The target was the PiggyBac transposable element-derived protein domain-containing protein from Aphanomyces astaci.

Target sequence: MSQVYHAHSQHVEEADDSPTPVIDSFFSQGGNASLSTMTNFTLSEFESIWAIVESAMVTTWTMGRGRKSMTSPKDAFFMAMSVLKHCNAWDKHALDYKMKAPTFEKMIHRVFDTVEPILYEHFVKPISMTR

Starting minibinder: SIKEIIKELLELIKNYKDEEFTKEAKIKLLLLKIKILREEMYDKKKGKDEKVLKLKKKLMNFVNEVMDNNFGNIKKENIEEIIEIIEEIIEEEE

Folding the sequences together gives this model.
């Protein structure tokens, strides 16, 4: 549990024990409208997509080489989707999430590497039991 | 494979109605954005022609506008422009 002192003086309005403080912050601002503005998806849509990639994302975040991310895998996925919608410069995106640009960019590409094949297989590849 | 994804994008646009894109359609567009963004980074590392990089950025911007204007704000001349961009990308990568 983070200090009340810490949470109340920042832009973060949510309880610090949230596993996904980034997502919670945007949802508290305007619910589905805020999430759609950031990602093109409602909360329900986002959650259904997350369920598909969750196992791989959690595994990648806990068993990856070297550096441990301060960002939860679900928040990282959300941030990656916001990058895809807004397509700003990496420095701009990183600043918006209070991260250093090289760290942010590496995290987002790690998300892409993890989720792209799963989503492609699930939503795009025609069902071919032989392929 | 970018050719296959581009063909799906064009079919979505041609079949567009006054309905919101389904979750599945939005995910297909998302995957196209991922592919474009990763190839842009790869192309820069390989020293690819600046023309190809510019064309891929224009394609990304078009995909973003399609997602933002899925209620029929897309004009015919914008579609024709993106088809030309796609054809140029294909020719340059041949």
């Amino acid at each position: 549990m983070s200090q009340v002192y810490h949470a109340h003086s920042q832009h973060v309005e949510e309880a610090d024990d949230s596993p996904t403080p980034v997502i919670d912050s945007f949802f508290s601002q305007g619910g589905n409208a805020s999430l759609s503005t950031m990602t093109n998806f409602t909360l329900s849509e986002f959650e259904s997509i997350w369920a598909i990639v969750e196992s791989a994302m959690v595994t990648t975040w806990t068993m990856g080489r070297g550096r441990k991310s301060m960002t939860s895998p679900k928040d990282a996925f959300f941030m990656a989707m916001s990058v895809l919608k807004h397509c700003n410069a990496w420095d701009k995106h990183a600043l918006d999430y209070k991260m250093k640009a090289p760290t942010f960019e590496k995290m987002i590409h790690r998300v892409f590497d993890t989720v792209e094949p799963i989503l492609y297989e699930h939503f795009v590849k025609p069902i071919s039991m032989t392929r | 494979s970018i050719k296959e994804i581009i063909k799906e994008l064009l079919e979505l646009i041609k079949n567009y109605k006054d309905e919101e894109f389904t979750k599945e359609a939005k995910i297909k567009l998302l995957l196209l954005k991922i592919k474009i963004l990763r190839e842009e980074m790869y192309d820069k590392k390989k020293g690819k022609d600046e023309k190809v990089l510019k064309l891929k950025k224009k394609l990304m911007n078009f995909v973003n506008e399609v997602m933002d204007n899925n209620f029929g704000n897309i004009k015919k001349e914008n579609i024709e422009e993106i088809i030309e961009i796609i054809e140029e990308i294909i020719e340059e990568e041949e």

All structures and outcomes described here are computational predictions, and none was measured experimentally.

The first variant carried four binder mutations: E24S, I34G, R38Q and N64F. Glu24 had rested on target Phe123, Ile34 on target Leu84, Phe112 and Glu116, and Arg38 on target Phe112 while forming a salt bridge with Asp113. Asn64 had only grazed the target. The variant was predicted to bind much more weakly than the starting design, which remained the reference. No reliable pose emerged, so lost packing and charge pairing were only possible causes.

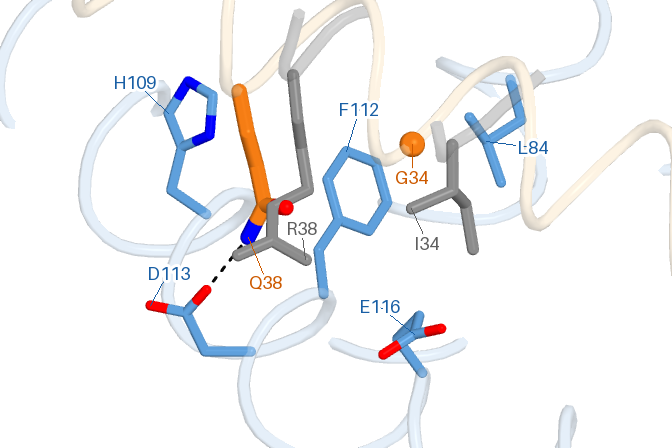
R38Q and I34G near target Leu84, Phe112 and Asp113, with old side chains gray, new ones orange and target residues blue. Each close-up shows one of several predicted models, with close polar atoms joined by dashes; the text counts only contacts that most of the models share.

R38K alone changed the arginine that met target Phe112 and Asp113. Predicted binding was about the same, and the reference was kept. Lysine formed salt bridges with target Asp113 and Glu116, suggesting that either positive side chain suited this acidic patch.

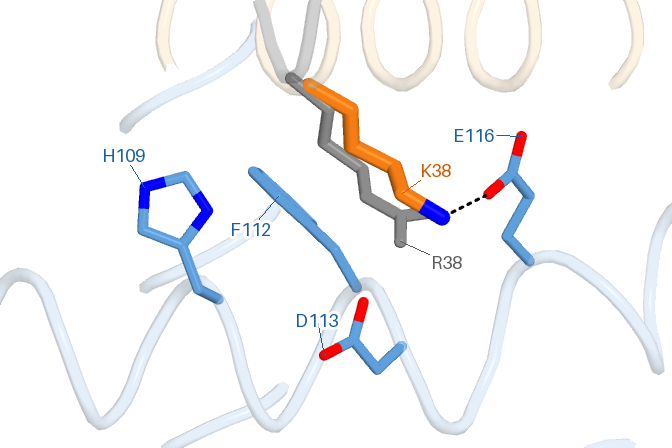
R38K beside target Phe112, Asp113 and Glu116.

K28N and I34A replaced a lysine at the fringe of target Phe123 and Val124 and the isoleucine against target Leu84, Phe112 and Glu116. The pair was predicted to bind more weakly and could not be placed with confidence. Alanine may have been too small to replace isoleucine, although its effect was not isolated.

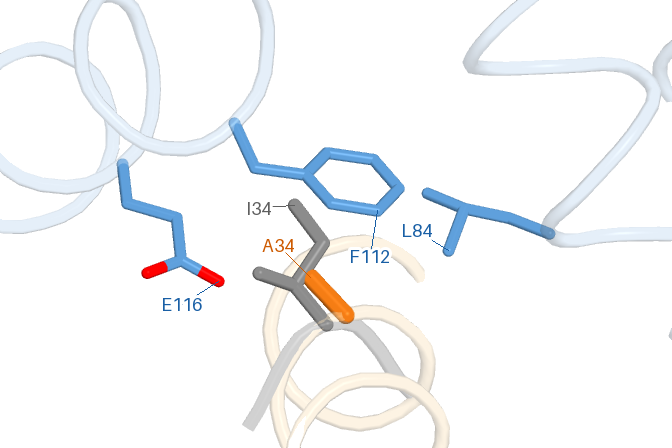
I34A with target Leu84, Phe112 and Glu116.

The next variant combined K26R, L30F, I34V and R38L. Lys26 had hydrogen-bonded to the backbone of target Asn40, lain against Phe41 and paired with Glu45, while Leu30 had touched target Met81 and Leu84. Ile34 and Arg38 had shared target Phe112. Much weaker binding was predicted, again without a dependable pose, and no single mutation could be blamed.

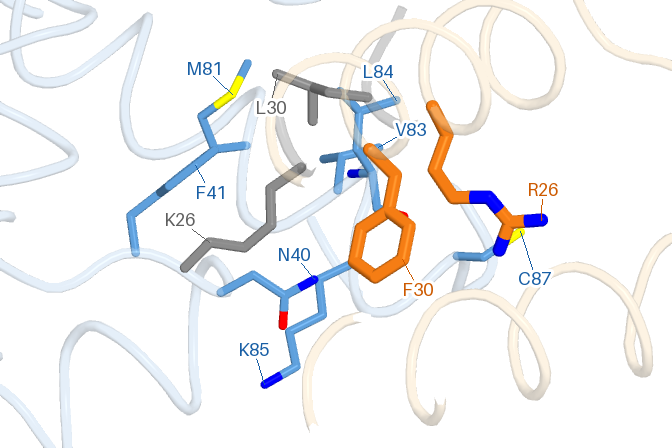
L30F and K26R near target Asn40, Phe41, Met81 and Leu84.

K44E reversed the charge of a binder loop residue with no persistent target contact. This variant was predicted to bind more tightly and became the reference. Glu44 also made no lasting contact. Elsewhere, binder Lys33 gained a hydrogen bond to target Asn40, while binder Lys23 and Ile27 lost packing on target Glu45 and Phe41, respectively. These changes did not clearly explain the gain.

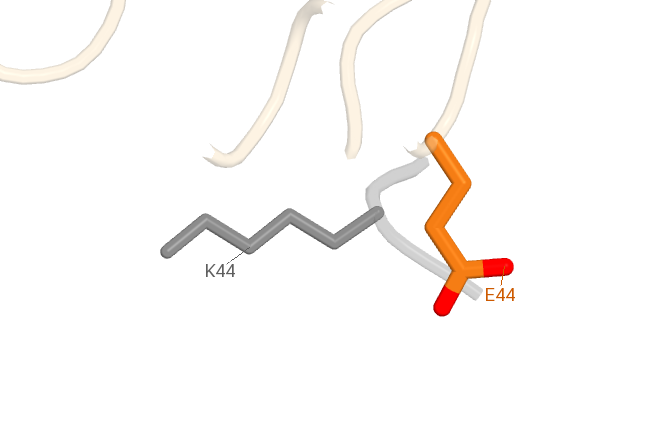
K44E, with no target residue close enough to be drawn.

L31T altered a leucine lying against target Glu116, Leu119 and Tyr120. The model predicted weaker binding. Threonine touched target Leu119, Tyr120 and Val124 but no longer packed on Glu116, and hydrogen bonds to target Asn40 and Lys85 disappeared elsewhere. The shorter, more polar side chain probably covered this largely hydrophobic surface less well.

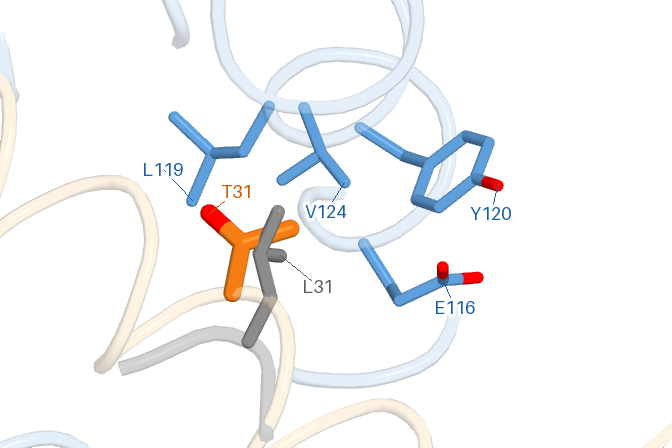
L31T among target Glu116, Leu119, Tyr120 and Val124.

K28L, K33Q, L37M and E65K were introduced together. In the reference, Lys28 touched target Val124, Lys33 hydrogen-bonded to target Asn40 and the Leu84 backbone, and Leu37 met target Leu84, Trp90 and Phe112. Glu65 had no stable partner. The combination was predicted to bind more tightly, and all four mutations were carried forward. Gln33 kept the backbone bond, Met37 lay on target Leu84 and Phe112, and Leu28 and Lys65 made little or no contact. Binder Glu4, Glu8 and Leu30 newly reached target Tyr120, Val124 and Ile49, respectively. Some packing was lost elsewhere, but this adjusted fit may have helped overall.

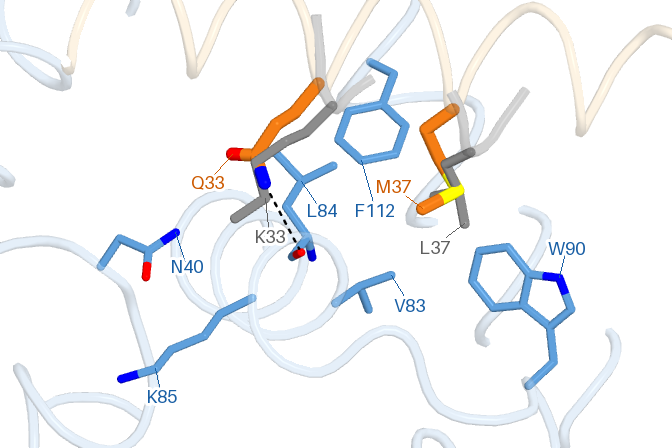
L37M and K33Q near target Asn40, Leu84, Trp90 and Phe112.

Another variant contained L30A, M37S, M67H and N69Y. Leu30 had nestled against target Phe41, Ile49 and Met81, Met37 against target Leu84 and Phe112, and Met67 against target Asn40 and Phe41. Asn69 had hydrogen-bonded to target Ser36. Predicted binding was far weaker. The pose shifted, Ala30 only brushed target Leu84, Ser37 retained just Phe112, and Tyr69 lost Ser36. His67 hydrogen-bonded to target Asn40, which apparently could not offset the combined losses.

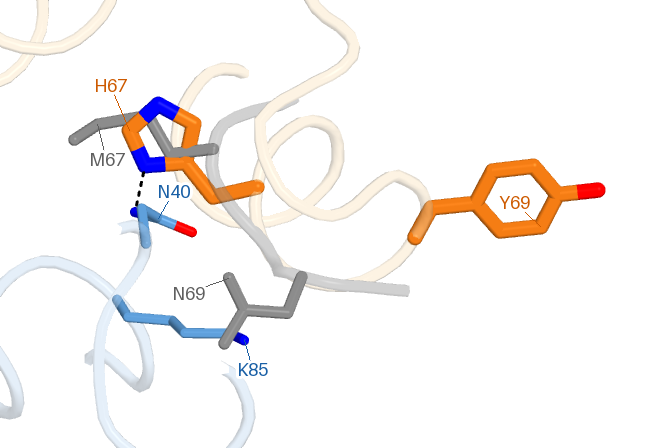
M67H and N69Y with target Asn40 and Lys85, the old binder laid onto the new pose.

Y42W enlarged a tyrosine that touched target His109 and hydrogen-bonded to Asp113. Binding was predicted to be essentially unchanged, and the mutation was not retained. Tryptophan made no steady contact, implying that the tyrosine's interactions were dispensable.

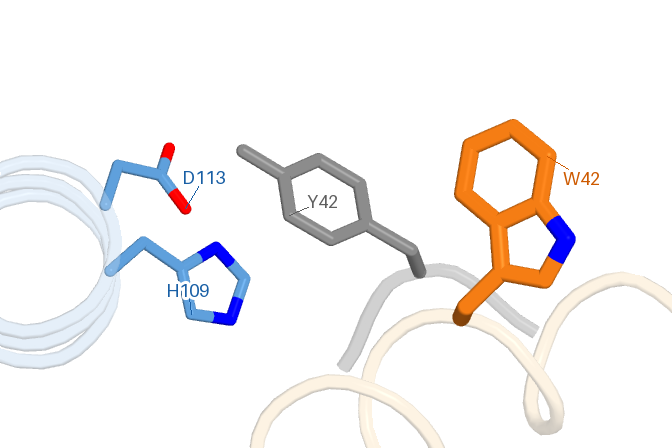
Y42W near target His109 and Asp113.

K26F put an aromatic ring in place of the lysine engaging target Asn40, Phe41 and Glu45. This variant was expected to bind more weakly. Phenylalanine still lay against target Phe41, but could supply neither the backbone hydrogen bond nor the salt bridge, which likely accounted for the decline.

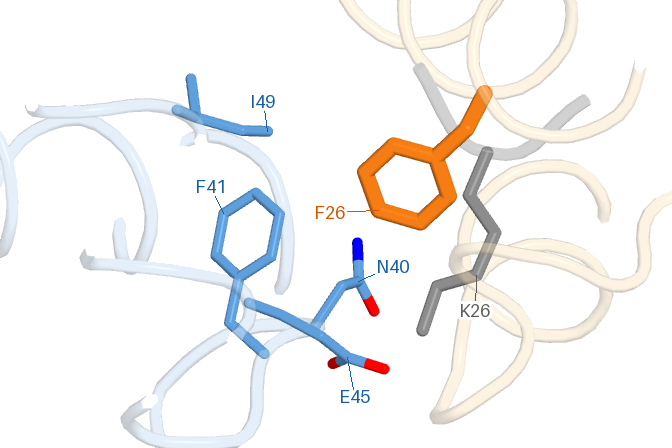
K26F beside target Asn40, Phe41 and Glu45.

K26W changed the same lysine, together with Q33M at the glutamine bonded to the backbone of target Leu84. The pair was predicted to bind much more weakly. In a shifted pose, Trp26 had no consistent partner and Met33 scarcely reached target Leu84. Losing polar anchors at both positions was a plausible cause.

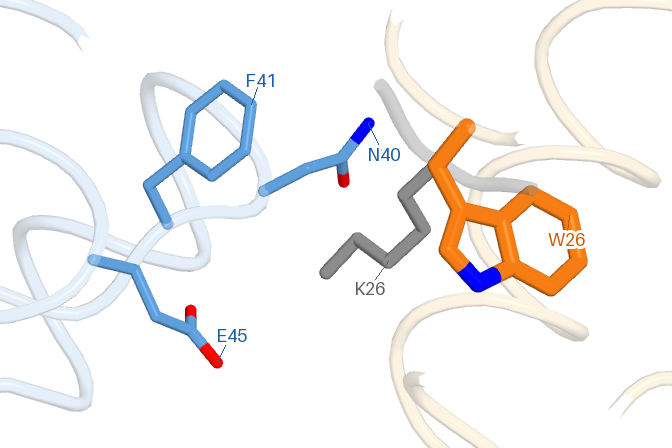
K26W with target Asn40, Phe41 and Glu45.

I27V shortened the isoleucine resting on target Phe123. Predicted binding was comparable to that of the reference, which was kept. Valine preserved the contact, so the extra methylene group seemed unnecessary.

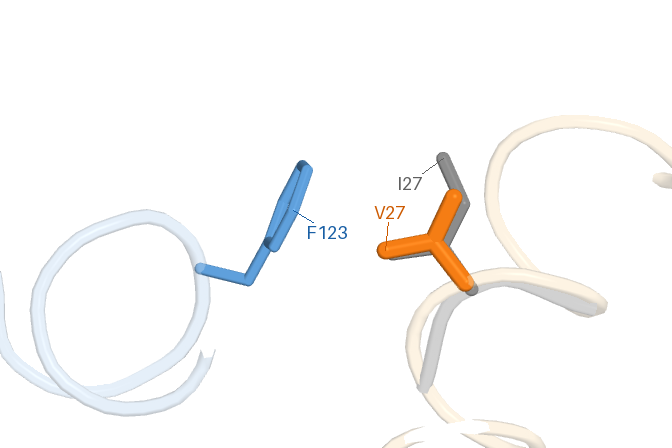
I27V against target Phe123.

E8Q neutralized a glutamate that touched target Val124. The prediction showed no appreciable change in binding, and Glu8 stayed. Glutamine made the same contact, consistent with packing that did not depend on charge.

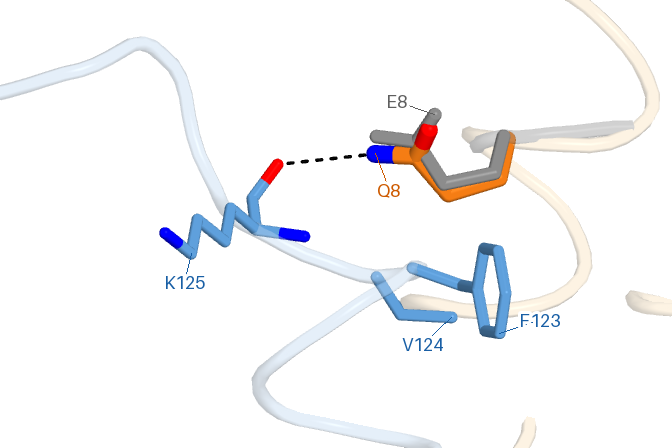
E8Q near target Phe123, Val124 and Lys125.

Q33H and N69L replaced the residues hydrogen-bonded to the target's Leu84 backbone and Ser36, respectively. This variant was predicted to bind far more weakly. His33 still touched target Leu84 but without the bond, and Leu69 lost its hold on Ser36. Either loss, or both, may have contributed.

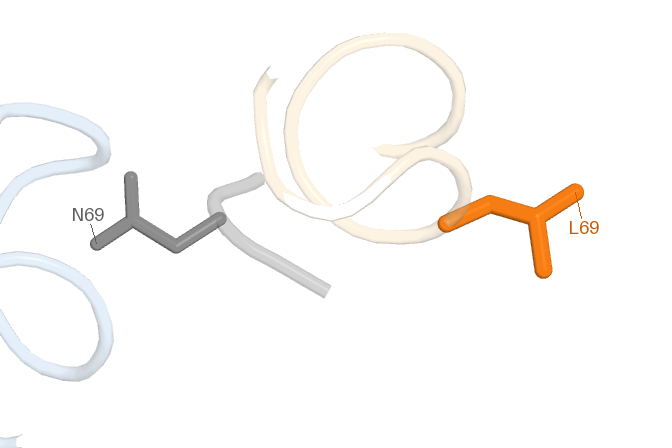
N69L, with the old binder laid onto the new pose and no target residue close enough to be drawn.

L30A was next paired with N69H, changing the leucine on target Phe41, Ile49 and Met81 and the asparagine on target Ser36. Computed binding stayed about level, and neither mutation was adopted. Ala30 retained target Phe41, and His69 packed on Ser36 without a hydrogen bond. Binder Ile34 and Met37 gained contact with target Leu84 and Trp90, respectively, perhaps compensating. L30A alone was therefore unlikely to explain the earlier result with M37S, M67H and N69Y.

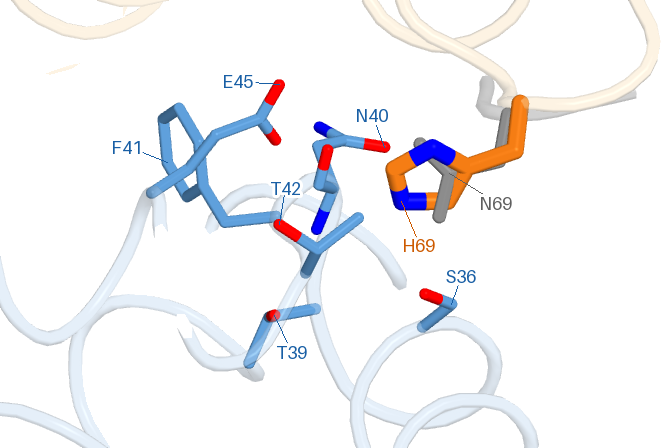
N69H near target Ser36, Thr39 and Asn40.

L30I changed that leucine again, alongside D68Y at an aspartate salt-bridged to target Lys85. Weaker binding was predicted. The pose moved, Ile30 exchanged target Ile49 for Leu84, Tyr68 only skimmed Lys85 and His86, and binder Arg38 lost packing on target Phe112 and Asp113. Since alanine had been tolerated at position 30, the missing salt bridge was a reasonable suspect, though isoleucine's branched shape could also have mattered.

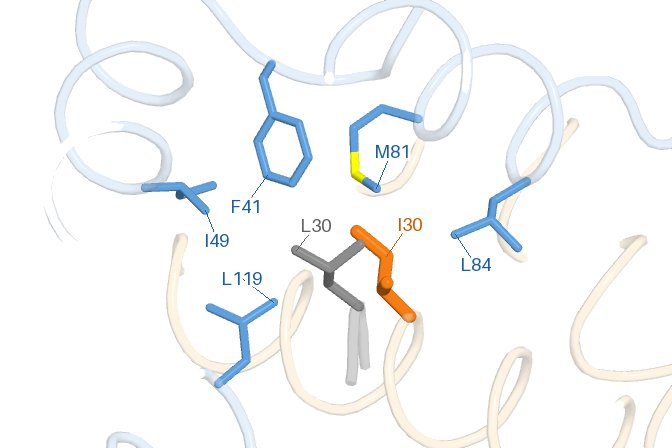
L30I among target Phe41, Ile49, Met81 and Leu84.

Q33S, I34V, M67G and N69L were then combined. Gln33 had bonded to target Leu84, Ile34 had covered Phe112 and Glu116, Met67 had met Asn40 and Phe41, and Asn69 had bonded to Ser36. The variant was predicted to bind much more weakly. Val34 kept its partners, but Ser33 lost the backbone bond, Gly67 hardly reached target Asn40, and Leu69 had no regular contact. Binder Asn64 also lost its bond to target Asn40, so the losses were probably cumulative.

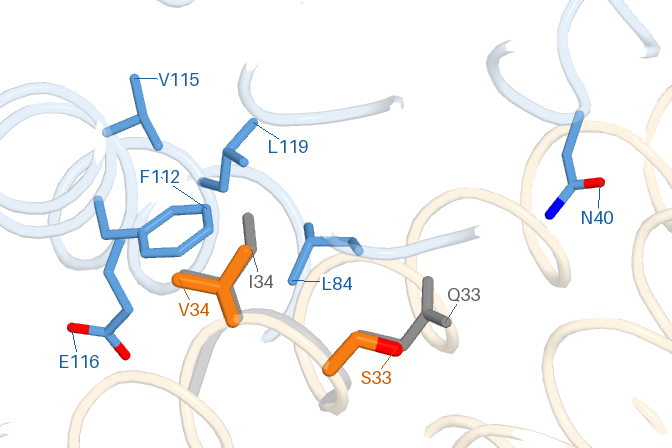
I34V and Q33S near target Leu84, Phe112 and Glu116.

I5T and K35Q changed an isoleucine that grazed target Val124 and a lysine that lay on target Tyr120 and formed a salt bridge with Glu116. The pair was predicted to bind more tightly and became the reference. Thr5 remained peripheral, while Gln35 packed against and hydrogen-bonded to target Glu116. A neutral partner apparently sufficed there, but the contacts did not reveal the source of the gain.

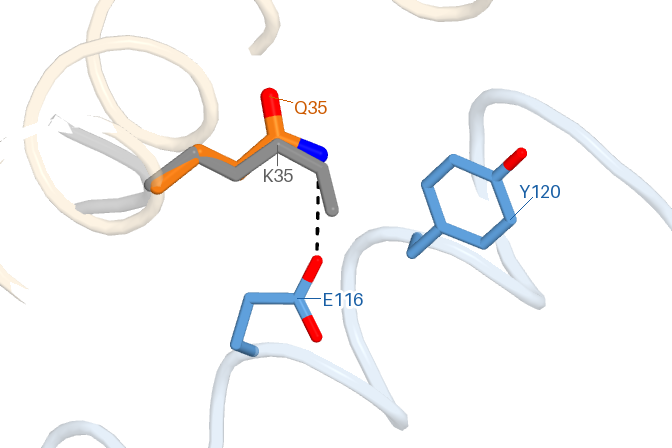
K35Q beside target Glu116 and Tyr120.

This variant, carrying I5T, K28L, K33Q, K35Q, L37M, K44E and E65K, was the best overall. It had a confidently modelled interface and was predicted to bind much more tightly than the starting design.

Final minibinder: SIKETIKELLELIKNYKDEEFTKEAKILLLLLQIQIMREEMYDEKKGKDEKVLKLKKKLMNFVNKVMDNNFGNIKKENIEEIIEIIEEIIEEEE

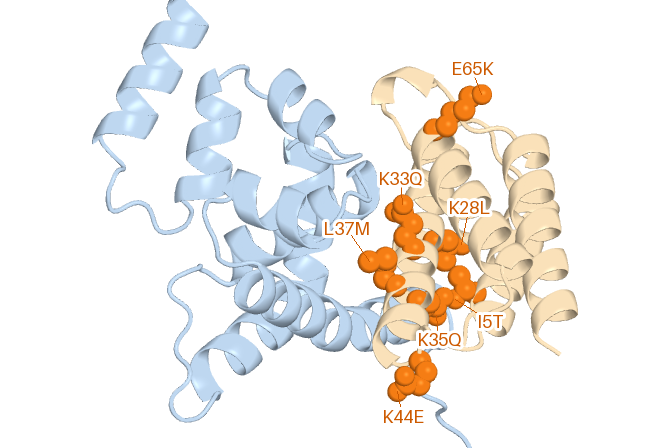
The final complex, with the target pale blue, the binder pale orange and side chains that differ from the start as orange spheres.

Overall, the predictions favored a hydrophobic face on the binder's second helix, flanked by polar contacts. Single mutations supported Lys26, which joined target Asn40, Phe41 and Glu45, and Leu31, which covered target Leu119 and Tyr120. Lysine or arginine suited position 38 opposite target Asp113 and Glu116, and isoleucine or valine suited position 27 on target Phe123. Evidence from combined mutations favored Ile34 and Met37 over target Phe112, Gln33 at Leu84, Gln35 at Glu116, Met67 at Asn40 and Phe41, and Asp68 near Lys85, with asparagine or histidine at position 69 against target Ser36. Positions 8, 30 and 42 showed some tolerance, and Glu44 was favored despite lying outside the interface. The predictions argued against aromatic residues at position 26 and threonine at 31 and, less certainly, against very small residues at 34 or removing several polar contacts at once.